Researcher: A binder at this site has to cover exposed hydrophobic side chains while accommodating the charged ones around them, several glutamates and an arginine. The target is UPF0235 protein APZ41_010240 from Acetobacteraceae, and the starting design is a helical minibinder of 79 residues.

The target sequence is: MSGGRTLFPLAWRVVPEGLELRVRAQPKARRPGITGVVEGADGPRLRVAVSPAPEDGRATRAVVEALAEALRVPPSAITLLAGAASREKTFRIQGEAEGLAAVLEQWA

The starting binder is: SLFEAALRIFRRMERRIERRLRRARRTGTPAEIRRVERQSRRLTRQGIRFALYAYEAEPEPTPEMVEQYERLLERLARQ

Co-folded model of the target and the binder:
Amino acid sequence: MSGGRTLFPLAWRVVPEGLELRVRAQPKARRPGITGVVEGADGPRLRVAVSPAPEDGRATRAVVEALAEALRVPPSAITLLAGAASREKTFRIQGEAEGLAAVLEQWA
Amino acid sequence: SLFEAALRIFRRMERRIERRLRRARRTGTPAEIRRVERQSRRLTRQGIRFALYAYEAEPEPTPEMVEQYERLLERLARQ
Repeated sequence: MSGGRTLFPLAWRVVPEGLELRVRAQPKARRPGITGVVEGADGPRLRVAVSPAPEDGRATRAVVEALAEALRVPPSAITLLAGAASREKTFRIQGEAEGLAAVLEQWA
Repeated sequence: SLFEAALRIFRRMERRIERRLRRARRTGTPAEIRRVERQSRRLTRQGIRFALYAYEAEPEPTPEMVEQYERLLERLARQ
């Protein structure tokens, strides 16, 4: 109804629980970790390199582990909202939004 | 509120951008300075839009919030 834009200005946005983060998983990487922000068709995404092949839930679990380590939150604070079978994933990260964003800003 | 959190995040981004600009202007080549200036303008526009989107989710904005929102719109319009 309100007709908001479909493009997001940053890879993350503030939500009541903390942040919502949009990710582009890069499977089969030799060194897992956050590698920067890439521009996609629907706006920017945080690129996260992970070791597992893209199949099934392995890539998602690896992304969660990489994010949890980088943000210093438990994996249980990170919930997959969309993209279980896609390299383009969306997560909710529970926590204090300003502190989470401060960490993510180093890759913006 | 979501808008207030987003504004604090944006202000942090602005401080980082400003520090980057100062460093580039002190020690950079003309090309490096221009590159950092272009990146700074882009990031500032993205940060403004980030805060504006958070305002749209605010159910009951205060008069101060409305004022800050309007100033952000003016800044974005000037590019």

Modeller: All the structures and binding effects here are computed, and none is measured. Each mutant is compared with the baseline, meaning the best design so far.

Researcher: Take F10L, in binder helix 1. Which binds more tightly, the mutant or the starting design?

Modeller: The starting design, by prediction. Binder Phe10 has no steady contact with the target, yet the leucine mutant cannot be placed reliably. The contacts don't explain this, though the ring may support the binder's own fold.

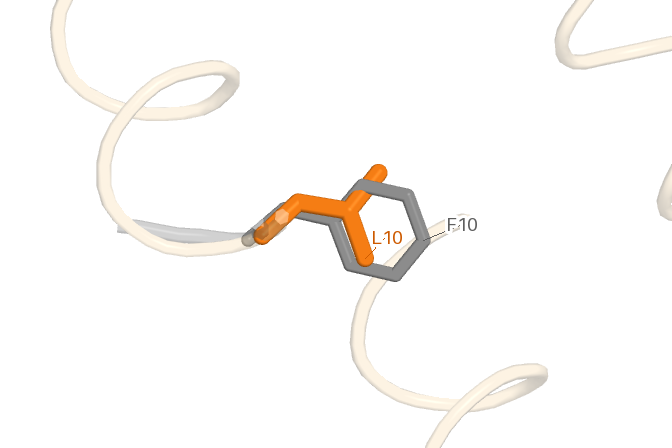
F10L is overlaid on the earlier pose, old side chain gray and new orange, with no target residue (blue in other close-ups) near enough to draw. Here and below, any dashes link polar atoms that lie close in one sampled model; the description keeps to bonds found in a majority of the models.

Researcher: Is M13Q+F50L, in helices 1 and 2, better, worse or a tie?

Modeller: Worse, as modelled. Binder Met13 rests against target Leu10 and Glu105, and binder Phe50 against target Leu10 and Trp12. The mutant has no dependable pose. A polar amide and a smaller side chain probably cover that patch less well, but the pair doesn't separate their effects.

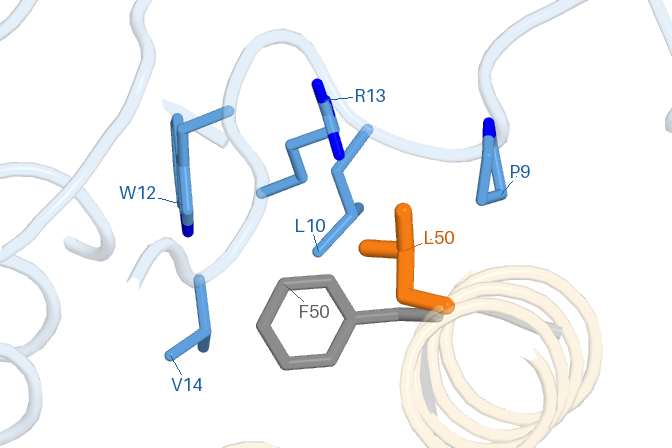
F50L is overlaid on the earlier pose, beside target Pro9, Leu10, Trp12, Arg13 and Val14.

Researcher: Would M13S alone strengthen the grip?

Modeller: No, it weakens the predicted grip, and the binding mode becomes uncertain. Serine is short and polar, so it probably cannot replace methionine's packing against target Leu10 and Glu105.

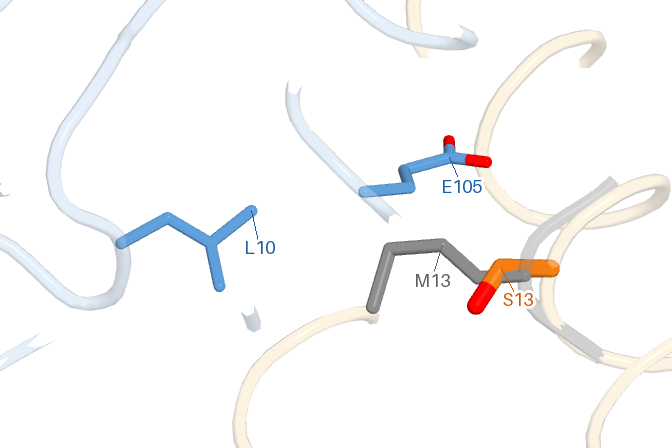
M13S is overlaid on the earlier pose, beside target Leu10 and Glu105.

Researcher: Is binding up, down or flat after Y53D, in helix 2?

Modeller: Up, in the prediction. Binder Tyr53 lies against target Phe8, whereas aspartate forms a salt bridge with target Arg13. Pairing with a positive charge seems to be worth more here than the aromatic contact. Y53D joins the baseline.

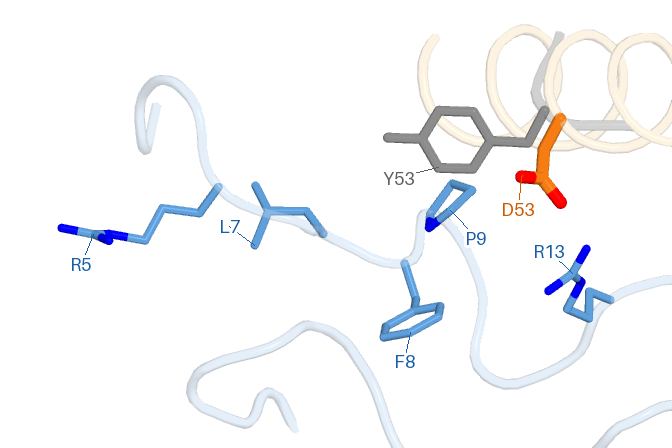
Y53D is shown with target Arg5, Leu7, Phe8, Pro9 and Arg13.

Researcher: Is complex formation favoured or disfavoured by Q46F, also in helix 2?

Modeller: Strongly disfavoured, as computed. Binder Gln46 only grazes target Pro9, Leu10 and Glu39, and with phenylalanine no reliable arrangement emerges. A rigid, nonpolar ring may be a poor neighbour for that glutamate's charge.

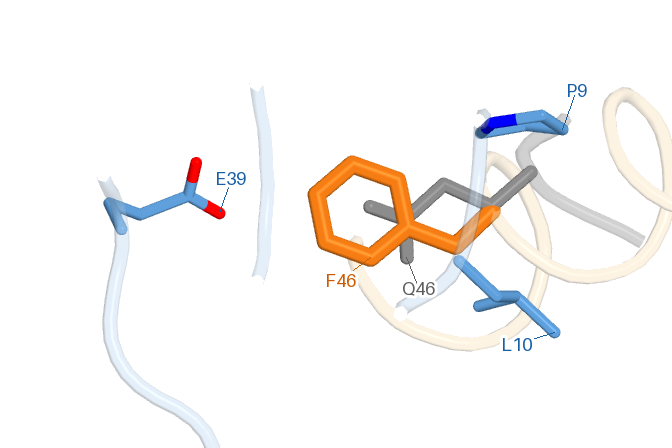
Q46F is shown with target Pro9, Leu10 and Glu39.

Researcher: Tighter or looser after R12H, in helix 1?

Modeller: Much looser, by prediction. Binder Arg12 lies against target Ala102 in the baseline, and in the starting design it also pairs with target Glu98. The mutant's placement is uncertain. Histidine is shorter and mostly neutral, so it probably lacks the reach and charge that suit this acidic target helix.

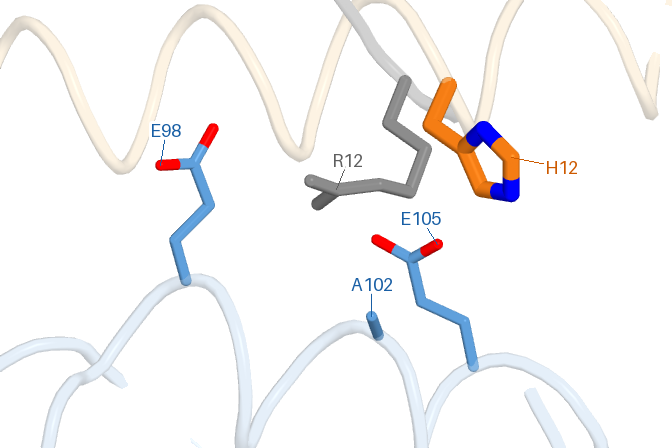
R12H is shown with target Glu98, Ala102 and Glu105.

Researcher: Compare A6M, in helix 1, with the baseline. Which holds the target more tightly?

Modeller: The baseline, by a wide predicted margin. Binder Ala6 just brushes target Val14, and the methionine mutant finds no convincing pose. A light contact need not mean spare room: a longer side chain may prop the helix away from the target.

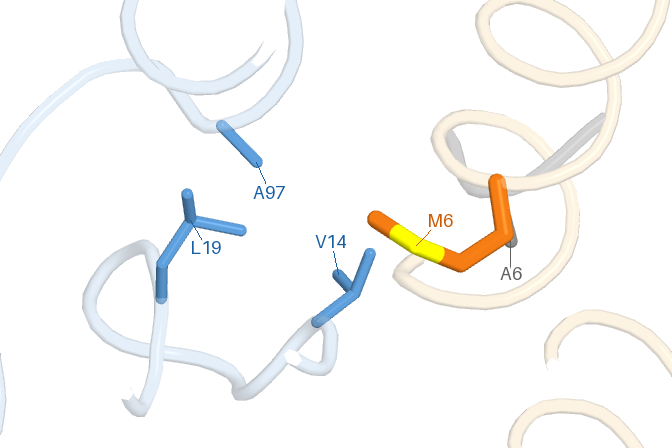
A6M is overlaid on the earlier pose, beside target Val14, Leu19 and Ala97.

Researcher: How would you label L2H, at the start of helix 1: better, worse or tied?

Modeller: Worse, as computed. Binder Leu2 covers target Val14, Val15 and Pro16, while histidine keeps only the proline. Binder Gln46 gains packing against target Pro9, apparently too little to compensate. The more polar ring seems a poorer match for the valines.

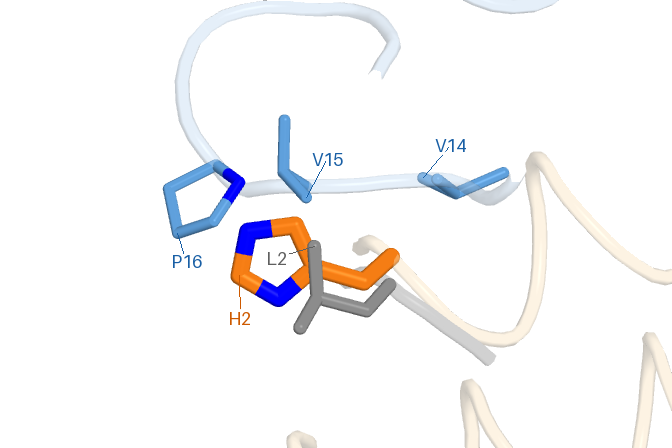
L2H is shown with target Val14, Val15 and Pro16.

Researcher: Would I9Y, further along that helix, strengthen the hold?

Modeller: No, it is expected to weaken it greatly. Binder Ile9 nestles against Ala97, Glu98 and Ala101 on the target helix, and the mutant cannot be positioned with confidence. Alanines let helices approach closely, which probably leaves too little space for tyrosine.

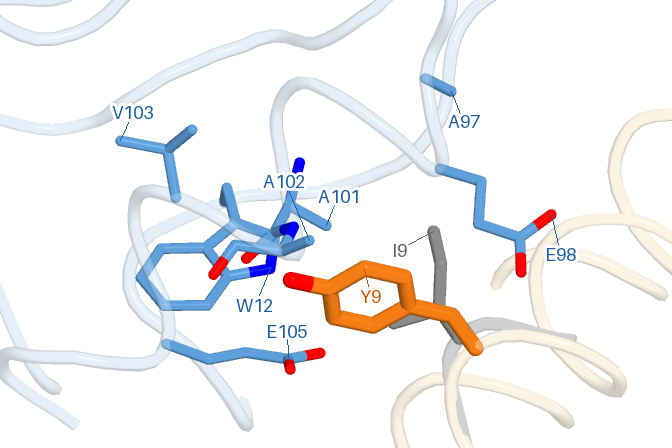
I9Y is overlaid on the earlier pose, with target residues including Trp12, Ala97, Glu98 and Ala101.

Researcher: Up, down or flat after Y69F, in helix 3?

Modeller: Predicted binding is about flat, so the baseline keeps its tyrosine. Neither ring makes a lasting contact with the target. Binder Arg12 picks up packing against target Glu105, without a clear benefit.

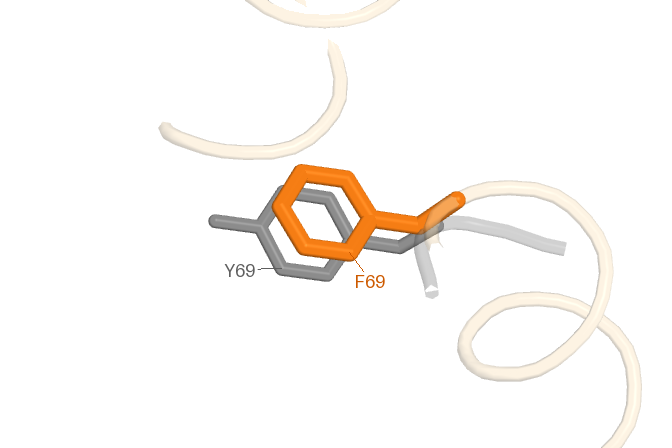
Y69F is shown with no target residue near enough to draw.

Researcher: Does Q46Y favour or disfavour the complex?

Modeller: It disfavours the modelled complex. Tyrosine settles against target Pro9, but glutamine's light contacts with target Leu10 and Glu39 are gone. The setback is smaller than with phenylalanine, yet both rings lose, which suggests that aromatic bulk doesn't suit this spot in helix 2.

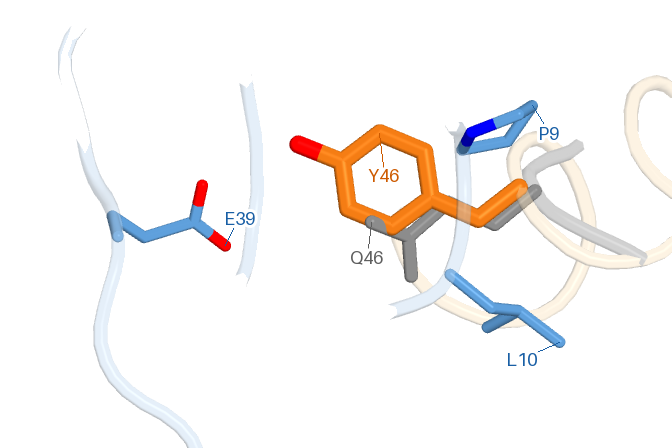
Q46Y is shown with target Pro9, Leu10 and Glu39.

Researcher: Is binding tighter or looser with L2F+M13N, both in helix 1?

Modeller: Far looser, by prediction, with no trustworthy pose. In the baseline, binder Leu2 covers target Val14 through Pro16, and binder Met13 meets target Leu10. Asparagine may fail to cover that leucine, in line with the losses involving serine and glutamine, but the bulkier phenylalanine could also contribute.

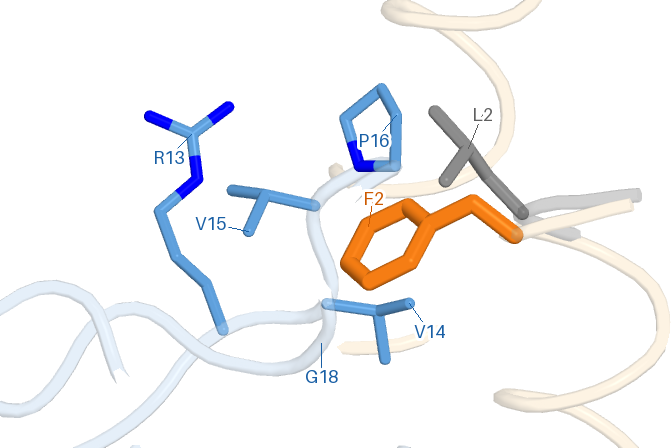
L2F is overlaid on the earlier pose, beside target Arg13, Val14, Val15, Pro16 and Gly18.

Researcher: Between D53F and the baseline, which binds more tightly?

Modeller: The baseline, as modelled. Phenylalanine still lies against target Arg13, but cannot form the salt bridge that binder Asp53 makes. As with the original tyrosine, a ring appears less useful here than a negative charge.

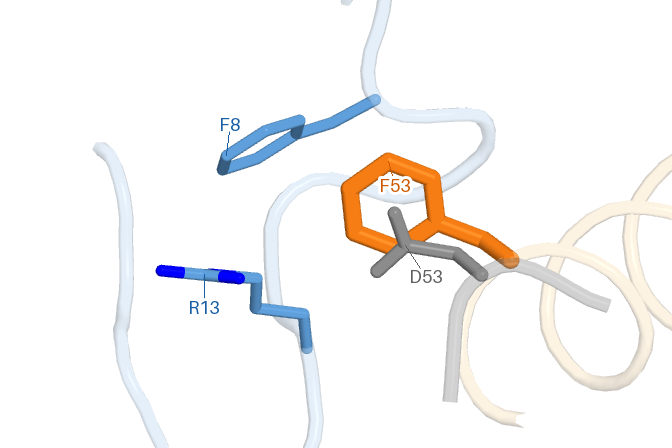
D53F is shown with target Phe8 and Arg13.

Researcher: And D53S: better, worse or a tie?

Modeller: Worse, in the prediction. Serine gives up the bridge to target Arg13 and only skims target Pro9, while binder Phe50 also loses its packing against that arginine. Being small and polar seems insufficient, which again points to aspartate's charge.

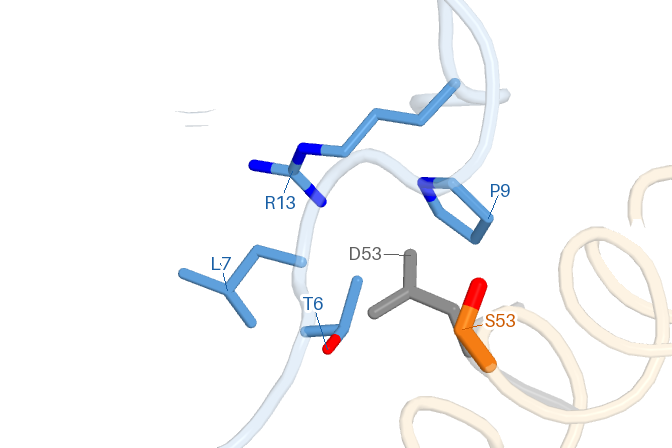
D53S is shown with target Thr6, Leu7, Pro9 and Arg13.

Researcher: Would Q46R strengthen the grip?

Modeller: Yes, it strengthens predicted binding. Where glutamine makes only glancing contacts, binder Arg46 forms a salt bridge with target Glu39. A long, flexible, positive side chain plausibly offers what both rings lack. The mutant wins even though binder Asp53 loses its bridge to target Arg13, and the baseline becomes Q46R+Y53D.

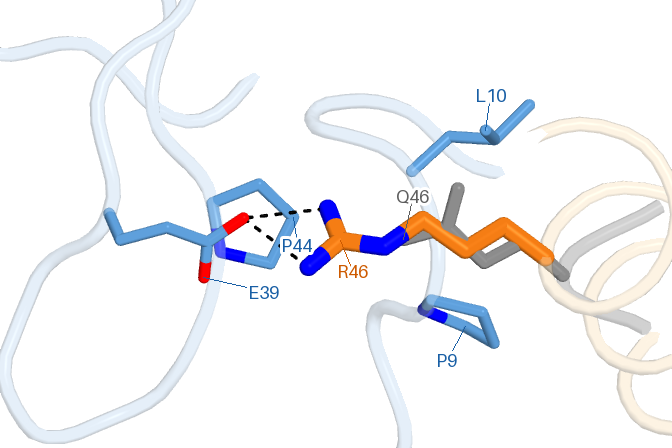
Q46R is shown with target Pro9, Leu10, Glu39 and Pro44.

Researcher: Does binding go up, go down or stay flat with A57Y, in helix 2?

Modeller: Down, as computed. Binder Ala57 already touches target Arg5, and tyrosine keeps that packing while adding a hydrogen bond to it. The contacts don't account for the loss, and they show that an extra hydrogen bond is no guarantee of improvement.

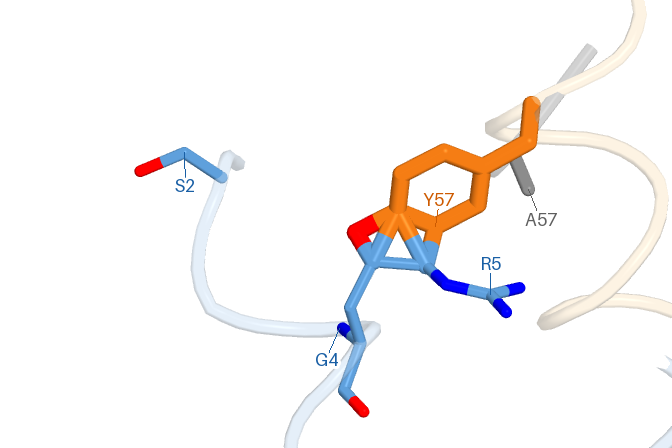
A57Y is shown with target Ser2, Gly4 and Arg5.

Researcher: Is the complex favoured or disfavoured by L52I+E70R, in helices 2 and 3?

Modeller: Favoured, by prediction, and both edits enter the baseline. Neither position has a steady target contact before or after, and binder Asp53 loses a salt bridge that it makes with target Arg5 in the preceding baseline. The contacts leave this gain unexplained. Altered internal packing or a more positive overall charge might help, but neither edit can be credited alone.

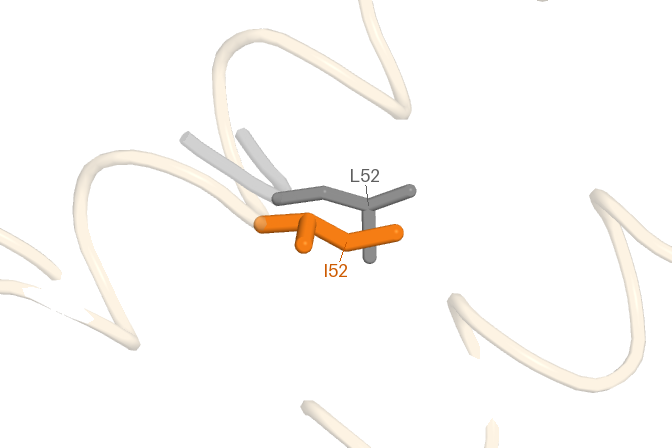
L52I is shown with no target residue near enough to draw.

Researcher: Tighter or looser after F50K, in helix 2?

Modeller: Much looser, as modelled. Binder Phe50 now spans target Leu10, Trp12, Arg13 and Val14, and the lysine mutant has no well-defined placement. Lysine probably leaves this largely hydrophobic patch poorly covered while bringing a positive charge near the arginine. The earlier loss involving leucine is also compatible with a need for the broad ring.

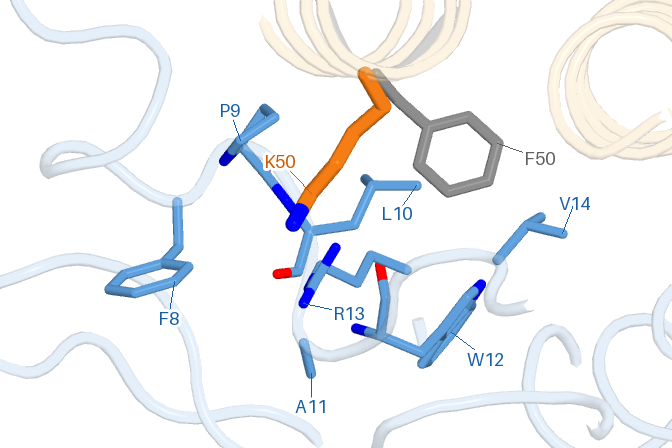
F50K is overlaid on the earlier pose, beside target Phe8 through Val14.

Researcher: Set R16K, in helix 1, against the baseline. Which binds more tightly?

Modeller: Neither; they are predicted to be about equivalent, so arginine stays. Binder Arg16 hydrogen-bonds to the backbone of target Glu105 and also rests against that residue. Lysine keeps the hydrogen bond without the packing, which suggests that either long, positive donor can serve.

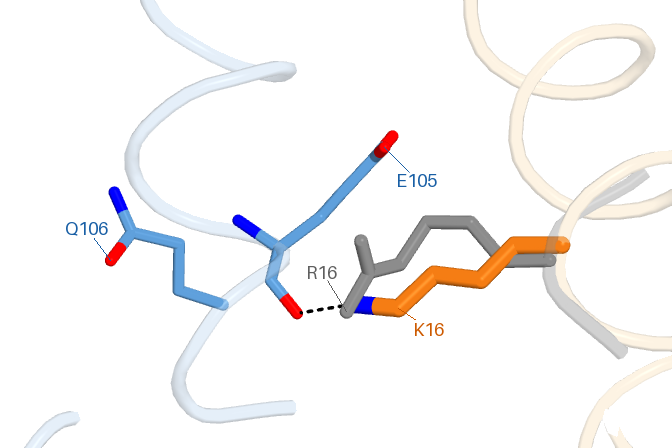
R16K is shown with target Glu105 and Gln106.

Researcher: Which design is best overall?

Modeller: The one carrying Q46R+L52I+Y53D+E70R. It is predicted to bind far better than the start, with a confidently modelled interface.

Its sequence is: SLFEAALRIFRRMERRIERRLRRARRTGTPAEIRRVERQSRRLTRRGIRFAIDAYEAEPEPTPEMVEQYRRLLERLARQ

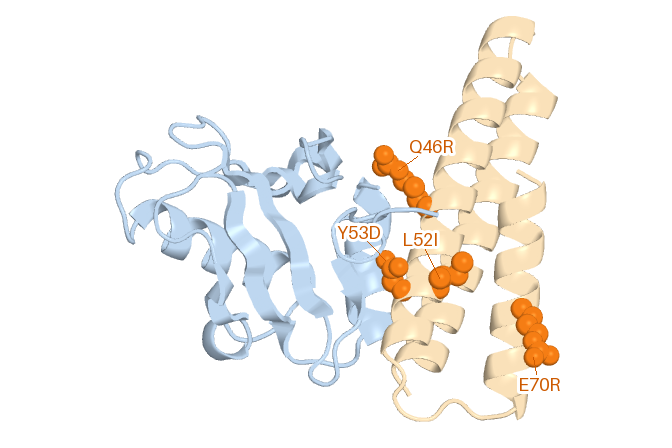
The whole final complex shows the target in pale blue and the binder in pale orange, with side chains that differ from the start as orange spheres.

Researcher: What does this target want from a binder?

Modeller: The predictions favour a closely fitted hydrophobic centre. That means aromatic Phe50 over target Leu10, Trp12, Arg13 and Val14, and aliphatic Leu2 against target Val14 through Pro16. It also means compact Ile9 against target Ala97 and Ala101, flexible, nonpolar Met13 reaching target Leu10, and a small residue at binder position 6.

Around that centre, they favour long, positive side chains facing the glutamates. Binder Arg46 pairs with target Glu39, binder Arg8 and Arg12 pair with target Glu98, and arginine or lysine at binder position 16 reaches the backbone of target Glu105. Binder Arg49 adds packing against target Pro9, although no mutant tests it or Arg8. Aspartate is the preferred residue among those tried at binder position 53, but its salt bridges are absent from the final interface, so its role there is uncertain.

The predictions argue against added bulk at binder positions 6, 9 and 57, aromatic rings at 46 and 53, histidine at 2 or 12, and polar or charged replacements for binder Met13 and Phe50. They also favour keeping binder Phe10, even though it makes no steady contact with the target.